# Designing a nanobody against an archaeal Ssb-like OB fold protein

The target was a single-stranded DNA binding protein (Ssb-like OB fold domain-containing protein) from unclassified Candidatus Bathyarchaeota.

Target sequence: MKKVSLKAEVLEIAKPMLVFTRFGNYATVTNALIADKTGQIKLCLWNEQIDSISIGDTIQIENASISTFRGERQLRIGKKGILHSVESMIAN

Starting nanobody, numbered sequentially along the chain: QVQLVESGGGLVQAGGSLRLSCAASGSISSFLLLGWYRQAPGKQRELVAAILYQGELDYADSVKGRFTLSRDNAKNTVYLQMNSLKPEDTAVYYCNVMRGSQYWGQGTQVTVSS

This is the structural model for those sequences.
Amino acid sequence: MKKVSLKAEVLEIAKPMLVFTRFGNYATVTNALIADKTGQIKLCLWNEQIDSISIGDTIQIENASISTFRGERQLRIGKKGILHSVESMIAN
Amino acid sequence: QVQLVESGGGLVQAGGSLRLSCAASGSISSFLLLGWYRQAPGKQRELVAAILYQGELDYADSVKGRFTLSRDNAKNTVYLQMNSLKPEDTAVYYCNVMRGSQYWGQGTQVTVSS
């Protein structure tokens, strides 16, 4: 599976949903729409990742996986992936 | 932001009952889940009971028919009534609230002796 790193702006964050995991616990999941100069892609966020970013943030993503769901590319940040905000204030 | 305070744990003989309480500070109106997990020594934390935001109740198979989850809206408190307790119910019980992140109480010990 190909790993990617990128810097992008958060455009939208969908309302979180509960899922019951195969490990016997609940988790929260959502998609964020993120963009850079070349385009837009959905970023799948789990649990505390959801709270770590806000609409309008510039975020740095490292070691993310790309997958396709219903013909649409999505990024996922797995166990070894890194997600952090590099600008947490509203940009002018 | 959500602080959770558990109470009601203790030592009880097998067959006995306990009622756990979880008082939440601040608003919990937007949470997706409010419930209880437990962790016995040397074991992974497991779900005991949960109220989902649409009102659905989810109980672990091991506690169905013995435990009852309820809430008091006026007190912003969730209860776990534990009946017919068994030694294998011995654990630290944690209150849990989920939005994006999860919030946990500090835990209350339940010990069931034979």
């Amino acid at each position: 599976m190909k790993k990617v790193s990128l810097k992008a702006e958060v455009l939208e964050i969908a309302k979180p949903m509960l899922v019951f995991t195969r490990f016997g616990n609940y988790a929260t999941v959502t998609n964020a729409l993120i963009a850079d100069k070349t385009g837009q892609i959905k970023l799948c966020l789990w649990n505390e990742q959801i709270d770590s970013i806000s609409i309008g943030d510039t975020i740095q993503i490292e070691n993310a996986s790309i997958s396709t769901f219903r013909g649409e590319r999505q990024l996922r940040i797995g166990k070894k992936g890194i997600l952090h905000s590099v600008e947490s204030m509203i940009a002018n | 932001q959500v602080q959770l305070v558990e109470s009601g744990g203790g030592l009880v003989q097998a067959g006995g009952s306990l009622r756990l309480s979880c008082a939440a500070s601040g608003s919990i109106s937007s949470f997706l889940l409010l419930g209880w997990y437990r962790q016995a020594p040397g074991k992974q934390r497991e779900l005991v009971a949960a109220i989902l935001y649409q009102g659905e109740l989810d109980y672990a198979d091991s506690v169905k028919g013995r435990f009852t989850l309820s809430r008091d809206n006026a007190k912003n408190t969730v209860y776990l009534q534990m009946n017919s307790l068994k030694p294998e119910d011995t654990a630290v019980y944690y209150c849990n609230v989920m939005r994006g992140s999860q919030y946990w109480g500090q835990g209350t010990q339940v010990t069931v002796s034979s």

All structures and outcomes here were computed predictions, and none was checked by experiment.

## The CDR3 backbone and CDR2

The first design carried G100L in the binder's CDR3, where Gly100 had made a backbone hydrogen bond to the target's Thr28. When it came to this mutation, predicted binding got worse. The model could not place the nanobody reliably. A bulky side chain may have been hard to fit where the backbone lay so close to the target.

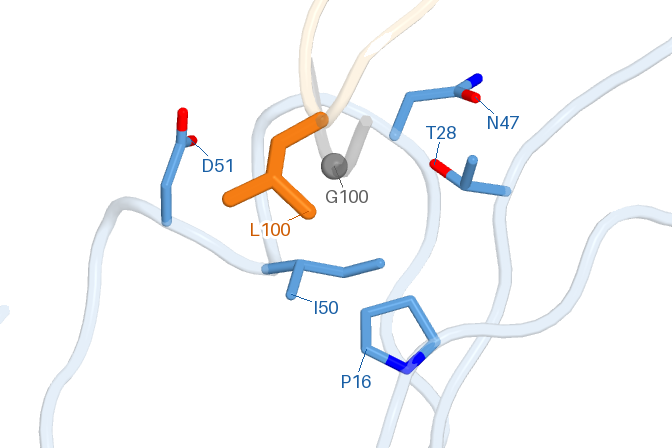
G100L near the target's Pro16, Thr28, Asn47, Ile50 and Asp51, with the old side chain in gray, the new one in orange and target residues in blue. Throughout, dashed lines are the polar contacts of just the one model drawn; the discussion ignores those that don't recur across predictions.

The next design, again made from the starting sequence, put G100E at the same Thr28-bonded glycine. As a result of G100E, predicted affinity was lost. The binding mode was again uncertain. Size could have been the shared problem, and glutamate also brought a negative charge toward the target's acidic Asp51.

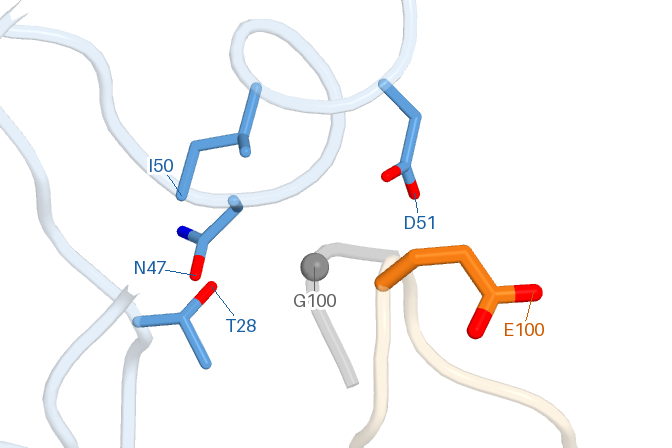
G100E laid onto the earlier design's pose, beside the target's Thr28, Asn47, Ile50 and Asp51.

In CDR2, Y53M replaced a tyrosine that only grazed the target's Leu18. This mutant showed diminished binding in the model. No dependable complex emerged, which so faint an original contact did not explain.

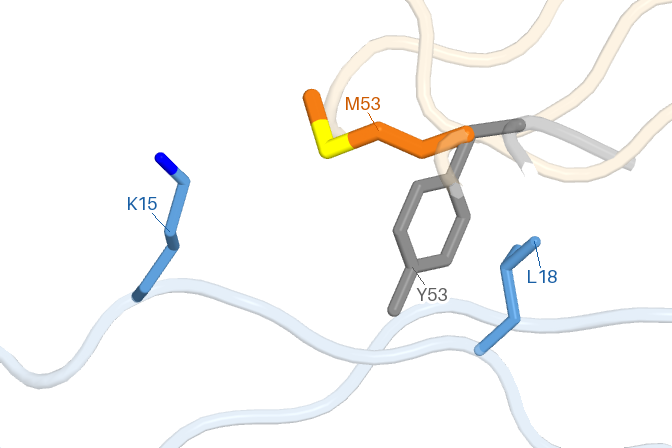
Y53M with the target's Lys15 and Leu18.

## The strand surface around Leu18 and Tyr26

M98R changed a CDR3 methionine that lay against the target's Leu18, Tyr26 and Ala27. Bearing this substitution, the binder was predicted to bind with about unchanged strength. Arg98 kept the Ala27 contact and hydrogen-bonded to Thr28, Asn47 and the Tyr26 backbone, but the binder's framework Tyr37 lost its own bond to that backbone. Gains and losses probably cancelled, and the mutation was not kept.

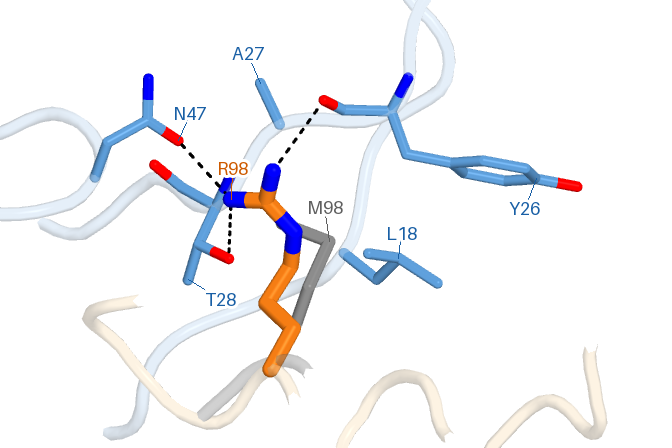
M98R among the target's Leu18, Tyr26, Ala27, Thr28 and Asn47.

L32I altered a CDR1 leucine that rested on the target's Pro16 and Leu18. Relative to the starting design, L32I made the predicted interaction stronger. Ile32 met Leu18 and Thr28. Isoleucine is the same size as leucine but branches nearer the backbone, a shape that may have fitted better between these residues. This became the best design so far.

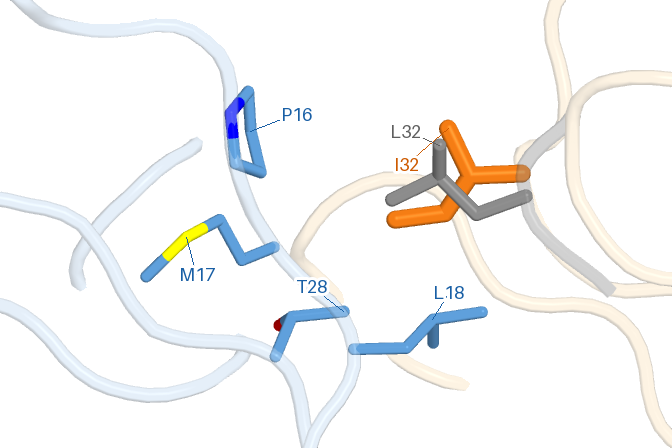
L32I with the target's Pro16, Met17, Leu18 and Thr28.

The next design added M98T, G100S and Q102S in CDR3. Met98 had covered the target's Leu18, Tyr26, Ala27 and Thr28, while Gly100 had bonded to Thr28 and Gln102 to the Tyr26 backbone. With this trio, modelled binding got much worse. The nanobody had no well-defined position on the target. Serine may have been too short to replace Gln102's bond, but the three effects could not be separated.

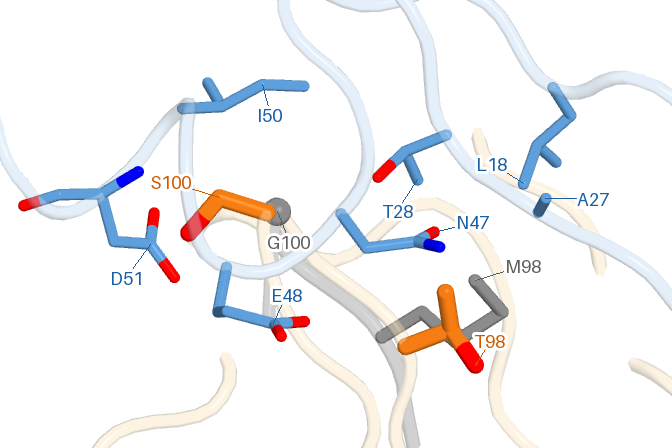
G100S and M98T laid onto the earlier design's pose, near the target's Leu18, Ala27, Thr28, Asn47, Glu48, Ile50 and Asp51.

Back in CDR1, L33F enlarged a leucine that touched the target's Leu18 and Tyr26. As a result of L33F, computed affinity was gained. Phe33 had the same partners, so the benefit probably came from a broad aromatic ring covering the hydrophobic patch more fully. The best design so far now held Ile32 and Phe33.

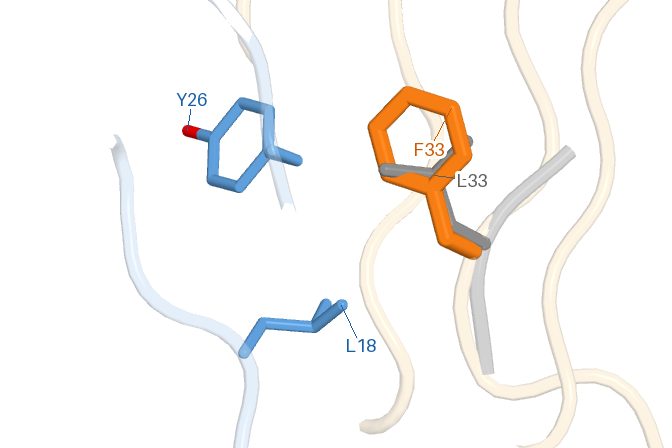
L33F against the target's Leu18 and Tyr26.

F33L, Y53N and G100S were then tried together. Phe33 had contacted the target's Leu18 and Tyr26, Tyr53 had leaned on Leu18, and Gly100 had bonded to Thr28. The triple mutant's predicted binding was greatly diminished. Its placement was unreliable. Undoing L33F plausibly contributed, although no single mutation could be assigned the whole loss.

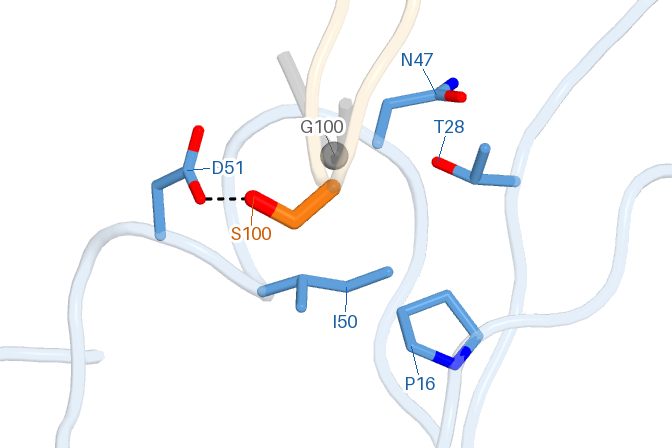
G100S with the target's Pro16, Thr28, Asn47, Ile50 and Asp51.

Another design combined I32L, L52I and G100S. Ile32 had touched the target's Pro16, Leu18 and Thr28, Leu52 in CDR2 had touched Leu18 and Tyr26, and Gly100 had held its bond to Thr28. Bearing these substitutions, the binder was expected to bind about as strongly as the best design so far.

Leu32 gave up Thr28, while Ile52 kept both partners. Ser100 preserved the backbone bond, contacted Ile50 and hydrogen-bonded to Asp51, and the binder's Tyr53 gained a bond to the Leu18 backbone. These additions may have offset the loss at position 32. The design was not kept, but it showed that serine could fit at position 100.

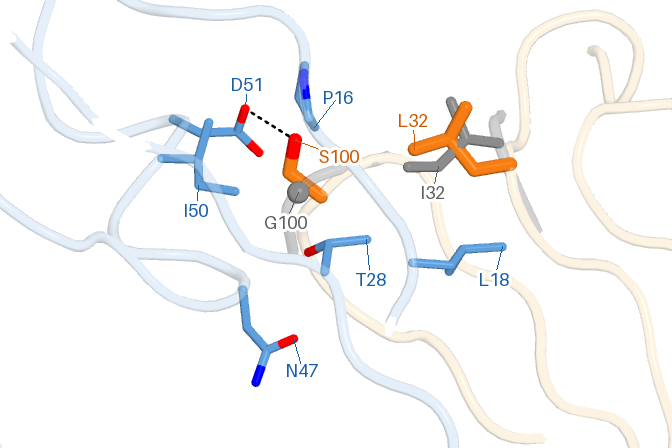
G100S and I32L with the target's Pro16, Leu18, Thr28, Asn47, Ile50 and Asp51.

F33D put aspartate in place of the ring that covered the target's Leu18 and Tyr26. Relative to the best design so far, it made the modelled interaction far weaker. The model found no convincing arrangement of the two proteins. A short, charged side chain is costly to bury and offers little nonpolar surface, which fitted the order seen here: phenylalanine, then leucine, then aspartate.

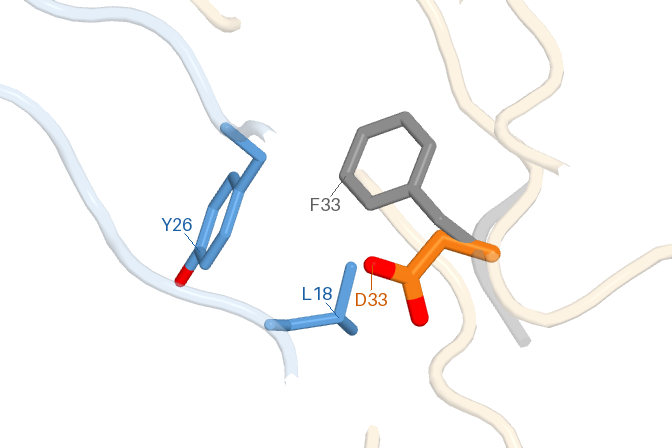
F33D laid onto the earlier design's pose, beside the target's Leu18 and Tyr26.

## CDR3 and the helix at Glu48 and Asp51

R99L replaced a CDR3 arginine that only brushed the target's Pro16 and Thr28. When it came to R99L, predicted binding got much worse. Leu99 just reached Pro16, and the binder's Ser101 lost its contact with Glu48. These small changes did not account for so large a drop. Arginine may have supported the loop's shape, or its charge may have complemented the acidic helix.

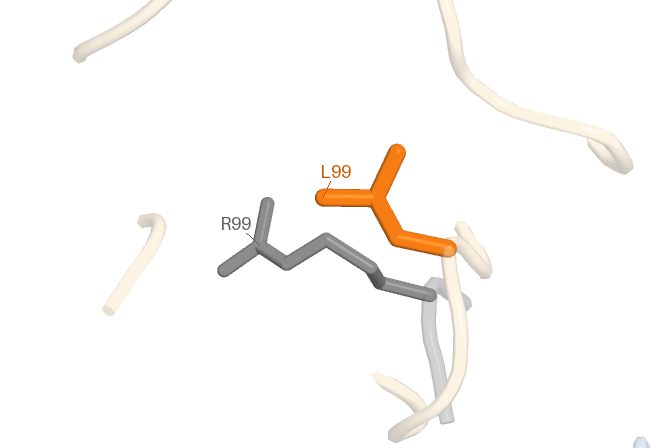
R99L, with no target residue close enough to be drawn.

Y53W, G100S and S101I came next. Tyr53 had contacted the target's Leu18 and Gly100 had bonded to Thr28. Ser101 had rested against Glu48 and hydrogen-bonded to Asp51 through both backbone and side chain. As a result of these mutations, much of the predicted affinity was lost. No trustworthy complex was obtained. Isoleucine lacks the hydroxyl that bonded to Asp51, a plausible cost, though the larger tryptophan could also have mattered.

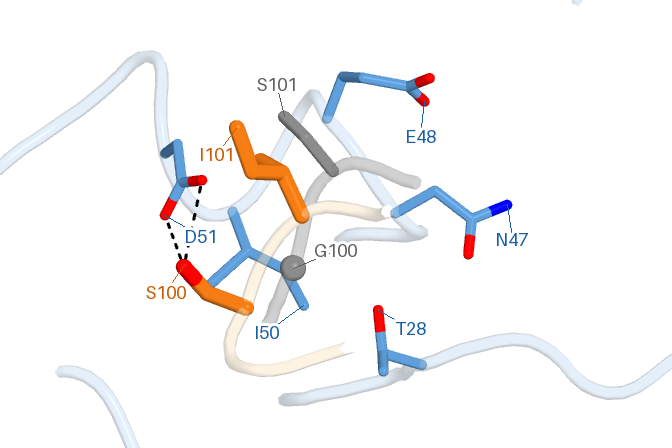
G100S and S101I near the target's Thr28, Asn47, Glu48, Ile50 and Asp51.

A related design carried L52Y, G100S and S101T. Leu52 had sat against the target's Leu18 and Tyr26, Gly100 had bonded to Thr28, and Ser101 had engaged Glu48 and Asp51. This mutant showed sharply diminished binding in the model. How it would sit on the target was unclear. Threonine retained a hydroxyl and serine had fitted at position 100 before, so crowding by Tyr52 was a reasonable but unproven suspect.

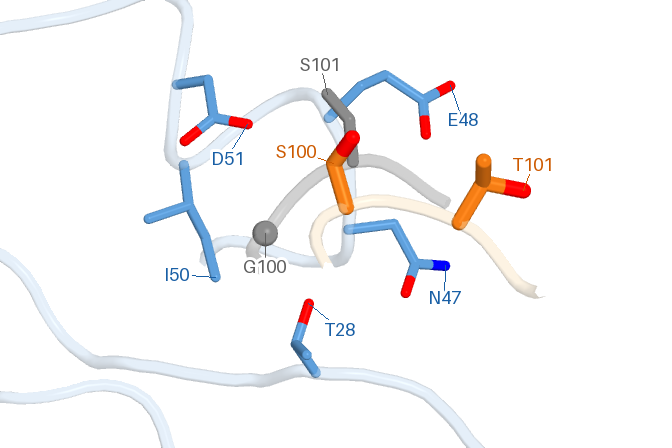
G100S and S101T near the target's Thr28, Asn47, Glu48, Ile50 and Asp51.

S30R, Y53N and S101T spanned all three CDRs. Ser30 had made no lasting contact with the target, Tyr53 had lain against Leu18, and Ser101 had engaged Glu48 and Asp51. Bearing these substitutions, the binder was predicted to bind more strongly.

Arg30 still had no stable partner, and Asn53 only skimmed Leu18. Thr101 kept all of serine's interactions, while the binder's Arg99 settled against Pro16. Threonine's branching may have steadied CDR3, but the gain belonged to the set as a whole. All three mutations were carried forward.

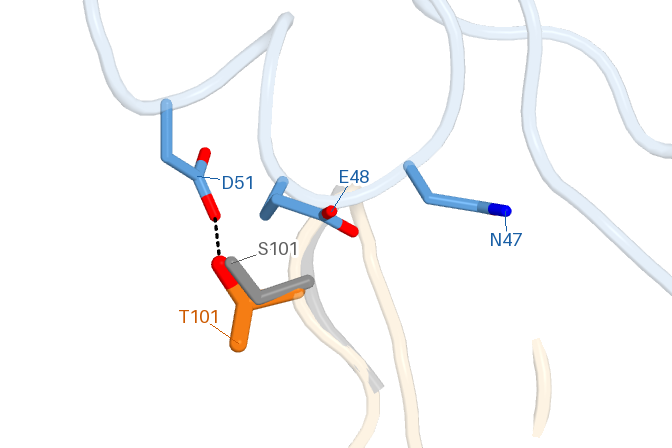
S101T with the target's Asn47, Glu48 and Asp51.

## CDR1 and CDR3 along the strands

I32L, F33L and T101S restored three starting residues. Ile32 had by then been touching the target's Pro16, Met17, Leu18 and Thr28, Phe33 had covered Leu18 and Tyr26, and Thr101 had engaged Glu48 and Asp51. Relative to the best design so far, these mutations made the computed interaction weaker.

Leu32 reached only Pro16 and Leu18, and the binder's Arg99 lost its contact with Pro16. Positions 33 and 101 kept their partners. The loss agreed with the earlier single mutations at 32 and 33, suggesting that side-chain shape mattered even when the chemistry was similar.

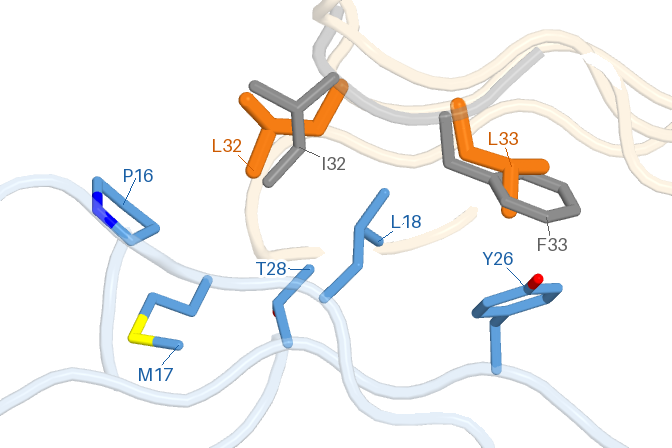
I32L and F33L with the target's Pro16, Met17, Leu18, Tyr26 and Thr28.

M98A shortened the methionine that lay along the target's Tyr26, Ala27 and Thr28. When it came to M98A, predicted binding got better. Ala98 scarcely reached Thr28, but the binder's Gln102 regained its bond to the Tyr26 backbone and formed another to Asn47. The smaller residue probably left room for glutamine to approach. The earlier design with Thr98 had also removed Gln102, so it could not have benefited in this way. M98A was kept.

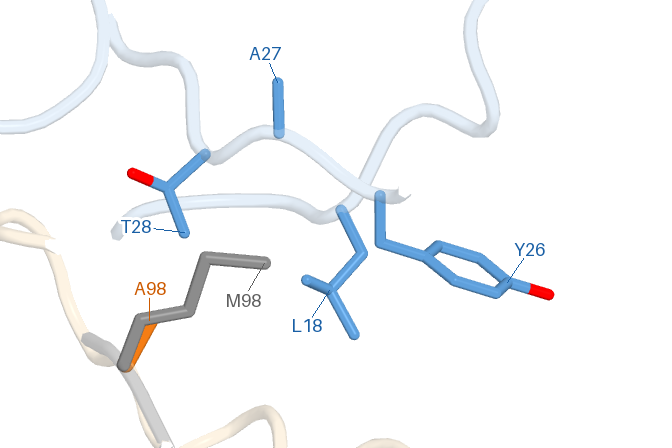
M98A with the target's Leu18, Tyr26, Ala27 and Thr28.

## What the target wanted from a binder

The best design overall carried S30R, L32I, L33F, Y53N, M98A and S101T. It was predicted to bind far better than the starting nanobody, with a confidently modelled interface.

Final sequence: QVQLVESGGGLVQAGGSLRLSCAASGSISRFIFLGWYRQAPGKQRELVAAILNQGELDYADSVKGRFTLSRDNAKNTVYLQMNSLKPEDTAVYYCNVARGTQYWGQGTQVTVSS

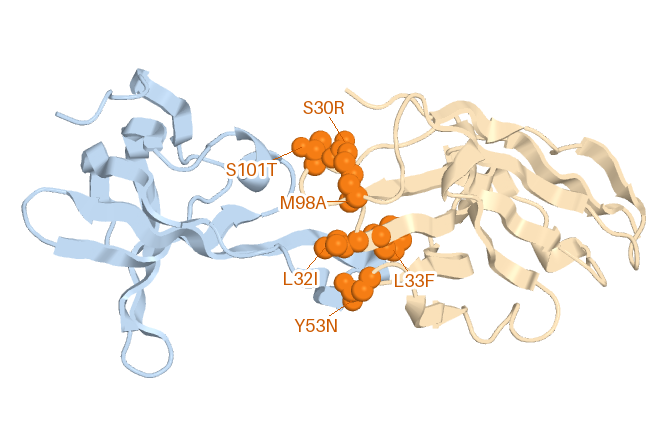
The whole final complex, with the target in pale blue, the binder in pale orange and the side chains that differ from the start as orange spheres.

The predictions favored hydrophobic cover for the target's Leu18 and Tyr26. On the binder, this meant a branched isoleucine at 32, an aromatic phenylalanine at 33 and an aliphatic residue at 52. Framework Leu47 also contacted Tyr26, while Tyr37 and Asp58 hydrogen-bonded to it, though these three were never varied.

Toward the target's Thr28, Asn47 and Asp51, the predictions favored a CDR3 suited to hydrogen bonding: alanine at 98, arginine at 99, glycine or possibly serine at 100, a small hydroxyl-bearing residue at 101 and glutamine at 102.

They disfavored aspartate at 33, methionine at 53, leucine at 99, and leucine or glutamate at 100. Tyrosine at 52, tryptophan at 53, isoleucine at 101 and serine at 102 also called for caution, but each had appeared only alongside other mutations.